The target is Immunity protein 42 from Bacillota.

Target sequence: MIIGDKSEFAIEYELASDYGGVWMFGGICYFIKGKQIGDYELGTSLRDVMFHLHNMIRDNGKRIHEELFHLSKFELFNRLNDVLYGYKDSEYEEVGLQEMWARFDIVPRVDIFDESKVFLVEDKNQSRIVFREGISQGLRGINEAYINKGEFDRVICETYKQLDNIYDLELMKQP

Starting minibinder sequence: MRRRGFRVRINPKGDIIITSEKPLIVTQYGNQYFVALVIGREKFFFYITAESLEELLEVADRLQELAEQ

In silico complex, binder last:
């Protein structure tokens, strides 16, 4: 199943043939400007992905931040990374907590995304995604994409709906 | 009466992730923890705070007991 446009933003998922009932084991990944993000072949619990998508959907329409949006891609990525994943005092740590910069982190907390960092910030008209593949985070390998505002929000809502429907059916099979 | 039916993982990014088959996940979200909990066929989504890993694990144990009712 592919939801969205791979050349802009898409989510692809597939239940494994033996998906383990309510666990919903299967493959999933993002596509951002045609680049695959996440380890589709490793697989994960699509139930857990669905739970994380519910959390992310609460922030739909709430990722507008004009100041962050207009930074260079390196500054945008590094500021969010330092606040969200750094252990040391960033000069932005307090404002990042007060403004809940965690909402800009758009990967579910499942193992197939462990090596990916993907952040989304919006202005009035567009969504801007800054992302990097792999664990090592130097300035090399930071990528960006501009996509239509609301496209990310639409894609995660549709993905959530499909996975939630599957989960509800699996719950009904339990005694 | 403490149960050990959940897994605790710290991912390479440093996030604390708790997951179990009786569905409970607890994951870091800013200065809070996002919780997804299912009891029967009802899904519950909310946030908690914890000042230490020990406190977080105690809360996870209590939530898992509720999920197994």
């Amino acid at each position: 199943m592919i939801i969205g446009d791979k050349s802009e933003f898409a989510i692809e998922y597939e239940l494994a043939s033996d998906y383990g009932g309510v666990w919903m084991f299967g493959g999933i990944c993002y596509f951002i400007k045609g680049k695959q993000i996440g380890d589709y072949e490793l697989g994960t619990s699509l139930r857990d992905v669905m739970f994380h998508l519910h959390n992310m959907i609460r922030d739909n329409g709430k990722r507008i931040h004009e100041e962050l949006f207009h930074l260079s891609k390196f500054e945008l990525f590094n500021r969010l990374n330092d606040v969200l994943y750094g252990y040391k005092d960033s000069e932005y740590e307090e404002v990042g907590l007060q403004e809940m910069w965690a909402r800009f982190d758009i990967v579910p907390r499942v193992d197939i995304f462990d090596e990916s960092k993907v952040f989304l910030v919006e202005d009035k008209n567009q969504s801007r995604i800054v992302f990097r593949e792999g664990i090592s985070q130097g300035l090399r390998g930071i990528n960006e994409a501009y996509i239509n505002k609301g496209e990310f929000d639409r894609v995660i809502c549709e993905t959530y709906k499909q996975l939630d429907n599957i989960y509800d059916l699996e719950l009904m099979k339990q005694p | 009466m403490r149960r050990r039916g959940f897994r605790v993982r710290i991912n390479p990014k440093g996030d604390i992730i708790i997951t179990s088959e009786k569905p409970l996940i607890v994951t870091q979200y800013g200065n809070q923890y996002f919780v997804a909990l299912v009891i029967g066929r009802e899904k519950f989504f909310f946030y908690i705070t914890a000042e230490s890993l020990e406190e977080l694990l105690e809360v996870a144990d209590r939530l898992q007991e509720l999920a197994e009712q």

All structures and binding effects here are computed predictions that would need testing at the bench.

## Design 1: D15T

Basically, D15T pushes predicted binding sharply downward. In the starting design, D15 on the binder's second strand lies against target R109 and forms a salt bridge with it. With threonine there, the binder cannot be placed reliably on the target, so there are no new contacts to compare. Threonine removes the negative charge and adds a branch close to the backbone, so it may give up the salt bridge without offering a useful contact in exchange. The starting design remains the incumbent.

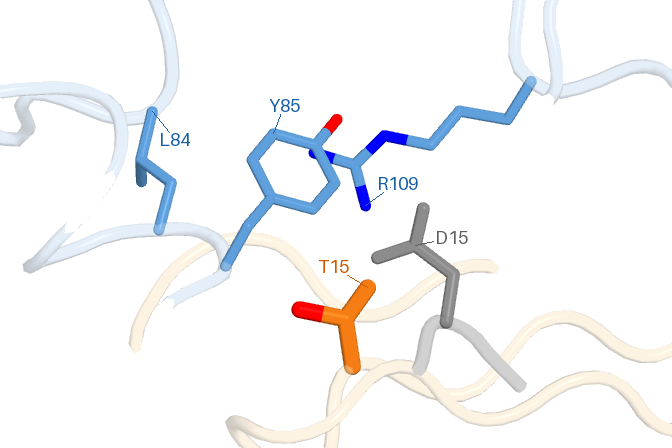
Binder edit D15T, with the old side chain in gray, the new one in orange, and target L84, Y85 and R109 in blue. Only one of the repeated predictions is pictured each time, with dashes for its possible hydrogen bonds; the text goes by what most predictions agree on, which may be fewer bonds.

## Design 2: T27S

With T27S, binding to the target rises substantially, per model. T27, on the binder's third strand, rests against target H52 and R109. Serine keeps the R109 contact and forms a hydrogen bond to H52, while binder K13 picks up a contact with target D114. Serine is threonine without its methyl group, and that trimming plausibly lets the hydroxyl turn toward the histidine. T27S is carried forward in the new incumbent.

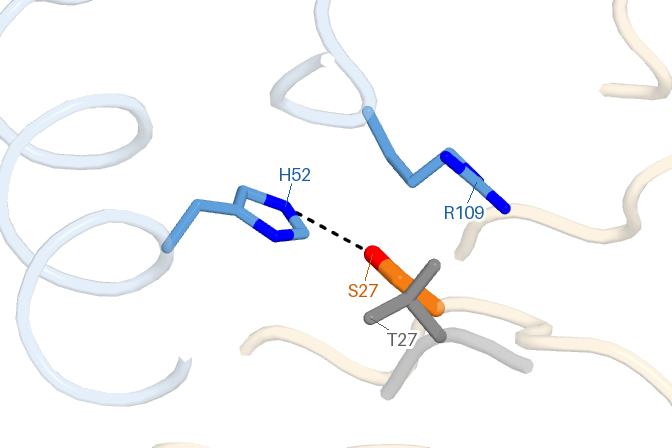
Binder edit T27S beside target H52 and R109.

## Design 3: T19N and F45S

Once T19N and F45S are made, the predicted interaction with the target is undermined. On the binder's second strand, T19 hydrogen-bonds to target R47 and D48, whereas asparagine bonds only to D48. On its fifth strand, F45 lies against target F51 and H54. Serine gives up that aromatic packing, though it keeps the backbone hydrogen bond to target R58 and bonds to it through the side chain too.

Elsewhere, binder Y47 loses its packing against target N55. Binder R9 gains a salt bridge to target D111, and binder N11 and K43 reach target D114 and M50, respectively. These gains apparently fall short of the losses, but the cost cannot be assigned to either edit alone. Neither is kept.

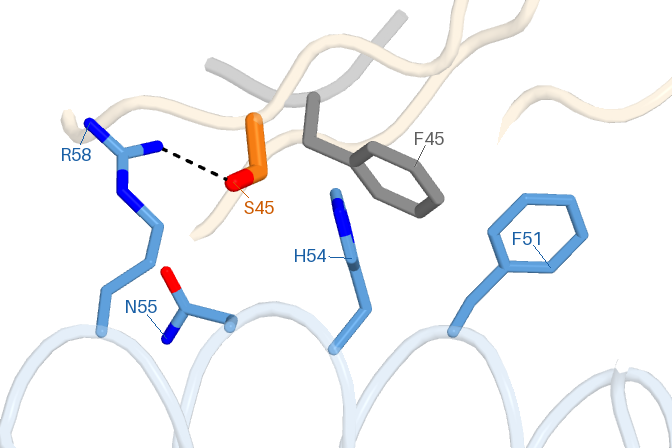
Binder edit F45S with target F51, H54, N55 and R58.

## Design 4: T19S

T19S pushes modelled binding a long way downward. Serine retains the hydrogen bond that binder T19 makes to target D48 but drops the bond to target R47. Threonine's methyl group may help orient the hydroxyl and steady the strand, and the smaller serine has no extra reach or surface to compensate. Even so, the change in contacts is modest for so large a fall. The incumbent keeps T19.

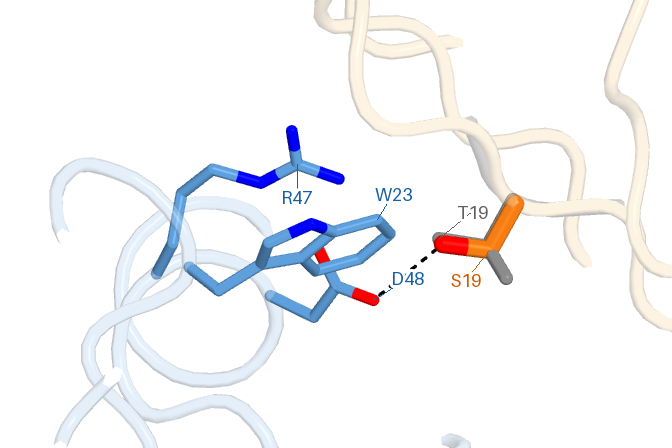
Binder edit T19S near target W23, R47 and D48.

## Design 5: I25L and Q28N

With I25L and Q28N together, binding to the target rises, per model. Both sit on the binder's third strand. I25 contacts target D48, F51 and H52, and leucine keeps F51 and H52 while leaving D48. Binder Q28 has a backbone hydrogen bond to target R109, which N28 only grazes in this structure.

Nearby, binder Y29 leaves target R109, hydrogen-bonds to target D59 and meets target M100. Binder F34 loses contact with target H52, and binder F45 loses its backbone bond to target R58. Leucine branches farther from the backbone than isoleucine and may fit the target's rings better, but neither edit is tested alone. Both enter the incumbent alongside T27S.

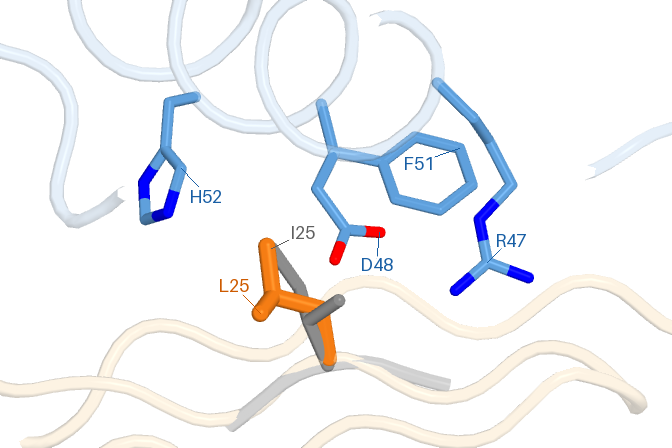
Binder edit I25L among target R47, D48, F51 and H52.

## Design 6: R9G and R41S

Once R9G and R41S are made, the computed interaction is severely undermined. R9, on the binder's first strand, lies against target D111 and forms a salt bridge with target D114, while binder loop residue R41 touches target M172. The edited binder has no dependable placement on the target. Glycine removes the side chain facing an acidic patch and tends to loosen strands, which is a plausible cause, though a contribution from R41S cannot be excluded. The incumbent is unchanged.

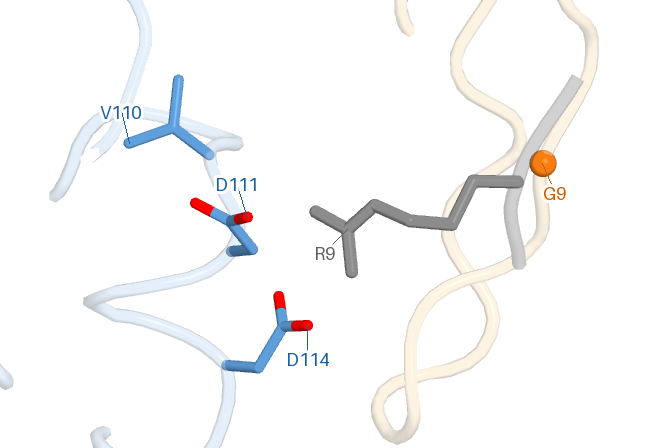
Binder edit R9G with target V110, D111 and D114.

## Design 7: P23G

Basically, P23G moves predicted binding upward. P23, on the binder's third strand, sits against target F51, whereas glycine only skims target R47, F51 and Y167. The gains appear elsewhere: binder T19 meets target W23, binder V38 reaches target L171, and binder S27 recovers its hydrogen bond to target H52, which is absent in the incumbent. Removing the rigid proline ring may let the sheet settle more closely onto the target. P23G is carried forward.

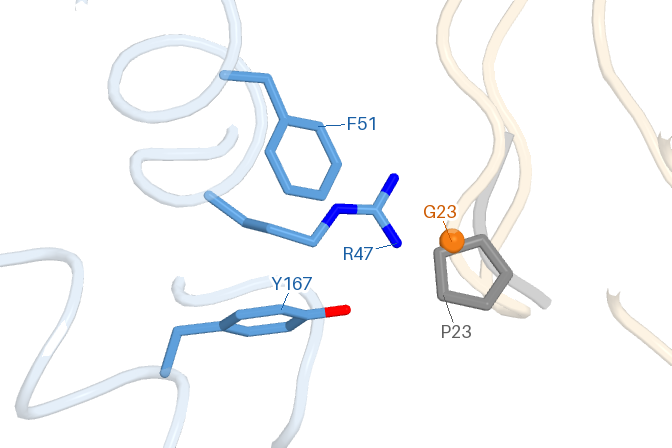
Binder edit P23G near target R47, F51 and Y167.

## Design 8: N31H

With N31H, binding to the target holds steady, per model. Binder loop residue N31 touches target L97, and histidine does the same. The larger ring finds no additional partner, which is consistent with the flat result. The incumbent keeps N31.

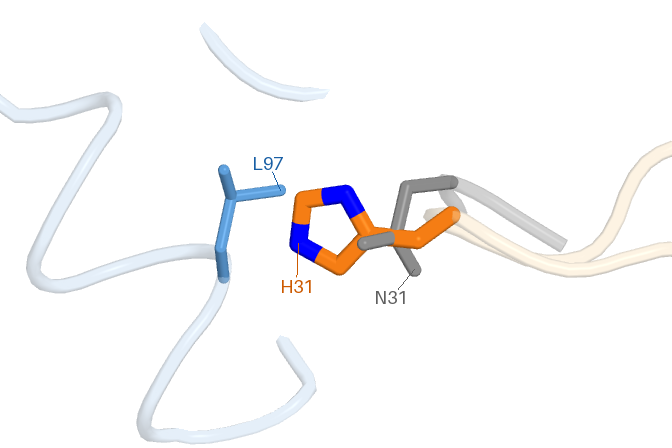
Binder edit N31H next to target L97.

## Design 9: D15L

Once D15L is made, the predicted interaction is preserved at about the incumbent's level. Leucine loses the salt bridge to target R109 but still lies against that arginine, and it also reaches target Y85. The hydrogen bond from binder S27 to target H52 disappears.

A negative charge is therefore not required at binder position 15. Hydrophobic packing seems able to replace it, perhaps through a reach that threonine lacks, although D15T is tested in a different background. The incumbent keeps D15.

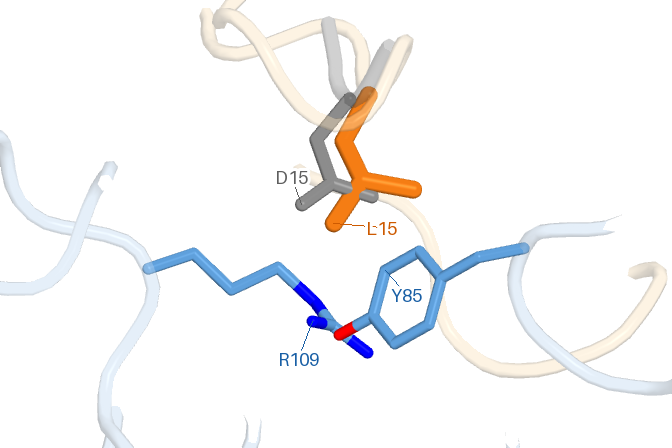
Binder edit D15L with target Y85 and R109.

## Design 10: K22E

K22E takes expected binding essentially nowhere. This binder loop position only brushes target R47, whether it holds lysine or glutamate, so the reversed charge is probably too exposed or distant to matter. The bond between binder S27 and target H52 is again lost without evident cost. The edit is not kept.

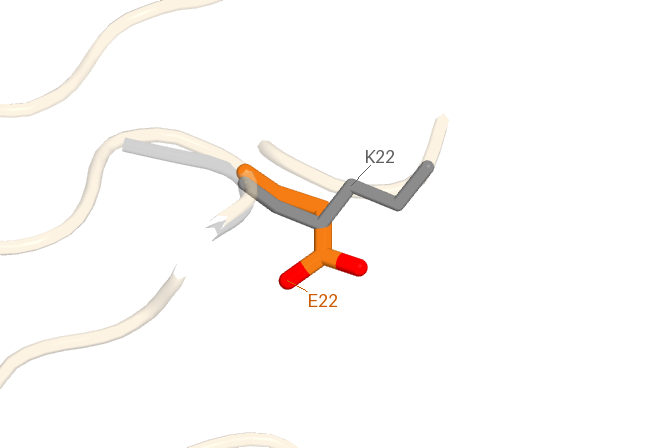
Binder edit K22E, with no target residue near enough to be drawn.

## Design 11: E21S

With E21S, modelled binding holds steady. Binder loop residue E21 rests on target W23 and has a backbone hydrogen bond to target R47. Serine keeps the tryptophan contact and loses that bond, suggesting that neither the bond nor the acidic side chain is essential here. The incumbent retains E21.

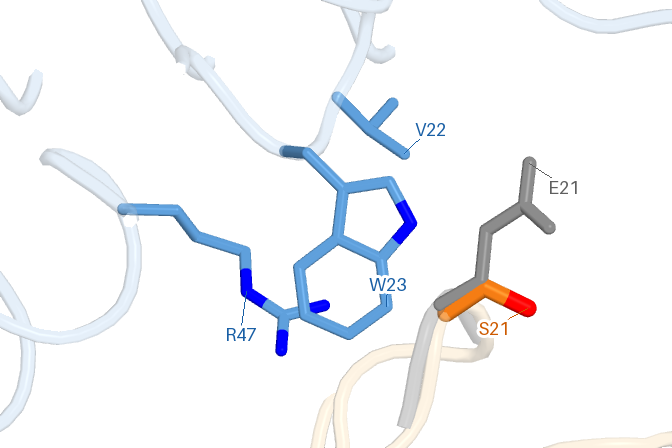
Binder edit E21S beside target V22, W23 and R47.

## Design 12: V38I and K43A

Once V38I and K43A are made, the predicted interaction is weakened. V38, on the binder's fourth strand, nestles against target F51, Y167 and L171, whereas isoleucine contacts target R47 and F51. K43, on the binder's fifth strand, forms salt bridges with target D164 and D168 and lies along Y167. Alanine loses all of these and has only a glancing contact with target F51.

The neighbourhood also rearranges. Binder G23 gains a backbone bond to target R47, and binder L24 meets target D48 and F51, while binder L25 leaves target F51 and H52 and binder T19 leaves target W23. Lost charge pairing and crowding by isoleucine are both plausible causes, and this design does not separate them. Neither edit is kept.

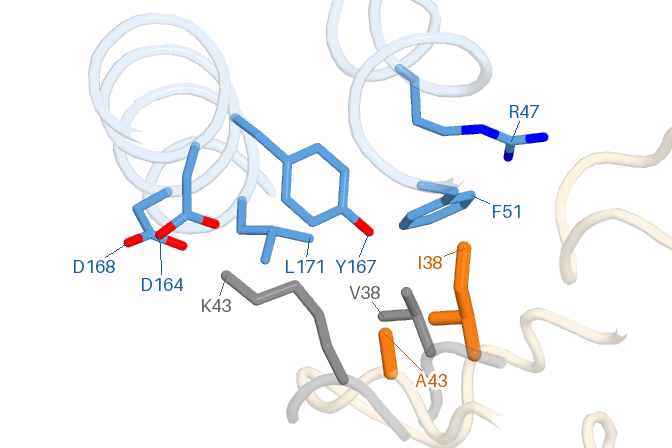
Binder edits V38I and K43A with target R47, F51, D164, Y167, D168 and L171.

## Design 13: T19Q

Basically, T19Q leaves computed binding where it is. Glutamine keeps the packing against target W23 and the hydrogen bond to target D48, but not the bond to target R47. Binder N11, P12 and L25 gain contacts with target D114, E115 and D48, respectively, and binder S27 loses its bond to target H52.

Asparagine, serine and glutamine all forfeit the bond to target R47, so that loss alone cannot explain their different outcomes. Glutamine's length may compensate, or the edits adopted since T19S may make the position more forgiving. The incumbent keeps T19.

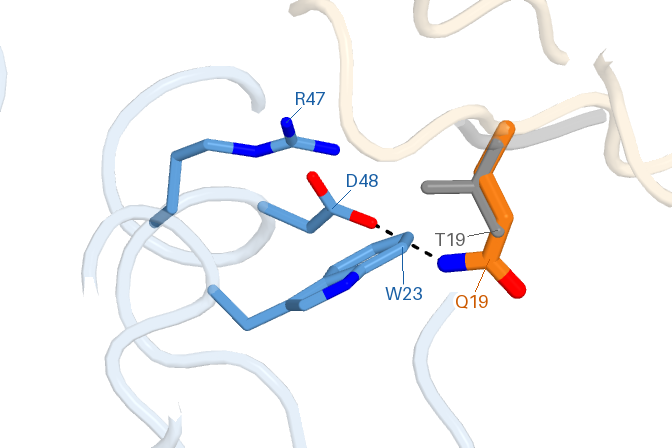
Binder edit T19Q near target W23, R47 and D48.

## Design 14: R9Y

With R9Y, binding to the target stays about level, per model. Arginine's contact with target D111 and salt bridge to target D114 give way to a tyrosine that lies against D114 and hydrogen-bonds to it. A large neutral hydrogen-bond donor appears to serve about as well as a positive charge. The incumbent retains R9.

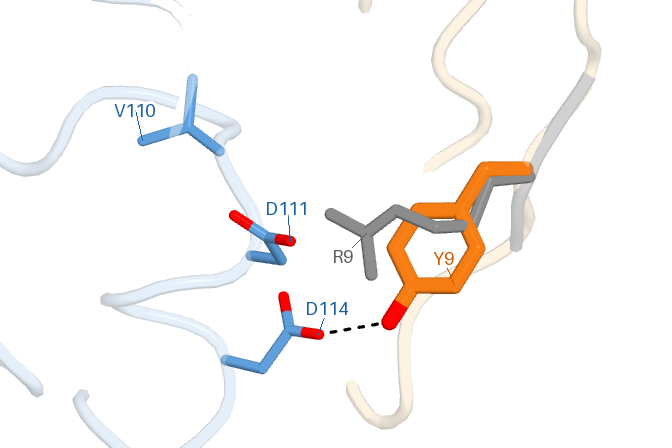
Binder edit R9Y with target V110, D111 and D114.

## Design 15: R41V

Once R41V is made, the modelled interaction is preserved much as in the incumbent. The binder loop gives up its contact with target M172, and valine scarcely reaches target L171. Binder S27 also loses its bond to target H52. This tolerance hints that R9G is the more damaging edit in design 6, although valine is not serine and the backgrounds differ. R41V is not kept.

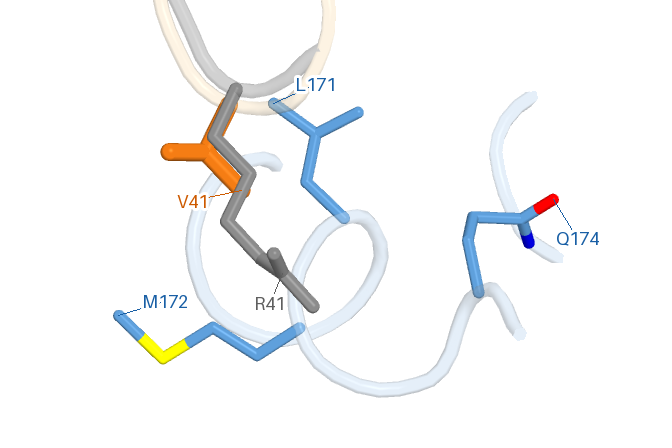
Binder edit R41V beside target L171, M172 and Q174.

## The resulting binder

The best design overall is design 7, which carries P23G, I25L, T27S and Q28N, all on the binder's third strand. It is predicted to bind far better than the starting design, and its interface is modelled with confidence.

Final sequence: MRRRGFRVRINPKGDIIITSEKGLLVSNYGNQYFVALVIGREKFFFYITAESLEELLEVADRLQELAEQ

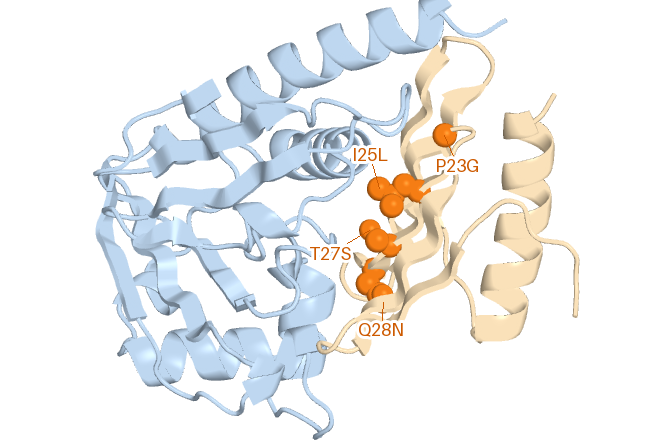
The whole final complex, with the target in pale blue, the binder in pale orange and the side chains that differ from the start as orange spheres.

## What this target wants

The predictions favor a hydrophobic sheet face around target F51, supplied by binder L25, F34, A36, V38 and F45. Next to it they favor a small hydroxyl side chain at binder position 27, facing target H52, and glycine over proline at position 23. Binder L25 and N28 are supported only as a pair. Binder Y29 and Y47 hydrogen-bond to target D59 and N55, and binder K13 bonds to the target backbone at F113 and S116, though no edit tests these positions.

Around this core, the predictions favor side chains that can reach the target's charged residues. Binder position 9 takes arginine or tyrosine against target D114, position 15 takes aspartate or leucine against target R109, and position 19 takes threonine or glutamine against target D48 and W23. Binder K43 pairs with target D164 and D168. Binder loop positions 21, 22, 31 and 41 tolerate the single edits tried, without gain.

The changes to avoid, on these predictions, are D15T, T19S and the pairs T19N with F45S, R9G with R41S, and V38I with K43A. Each of those pairs cuts a large interface side chain down to a small one.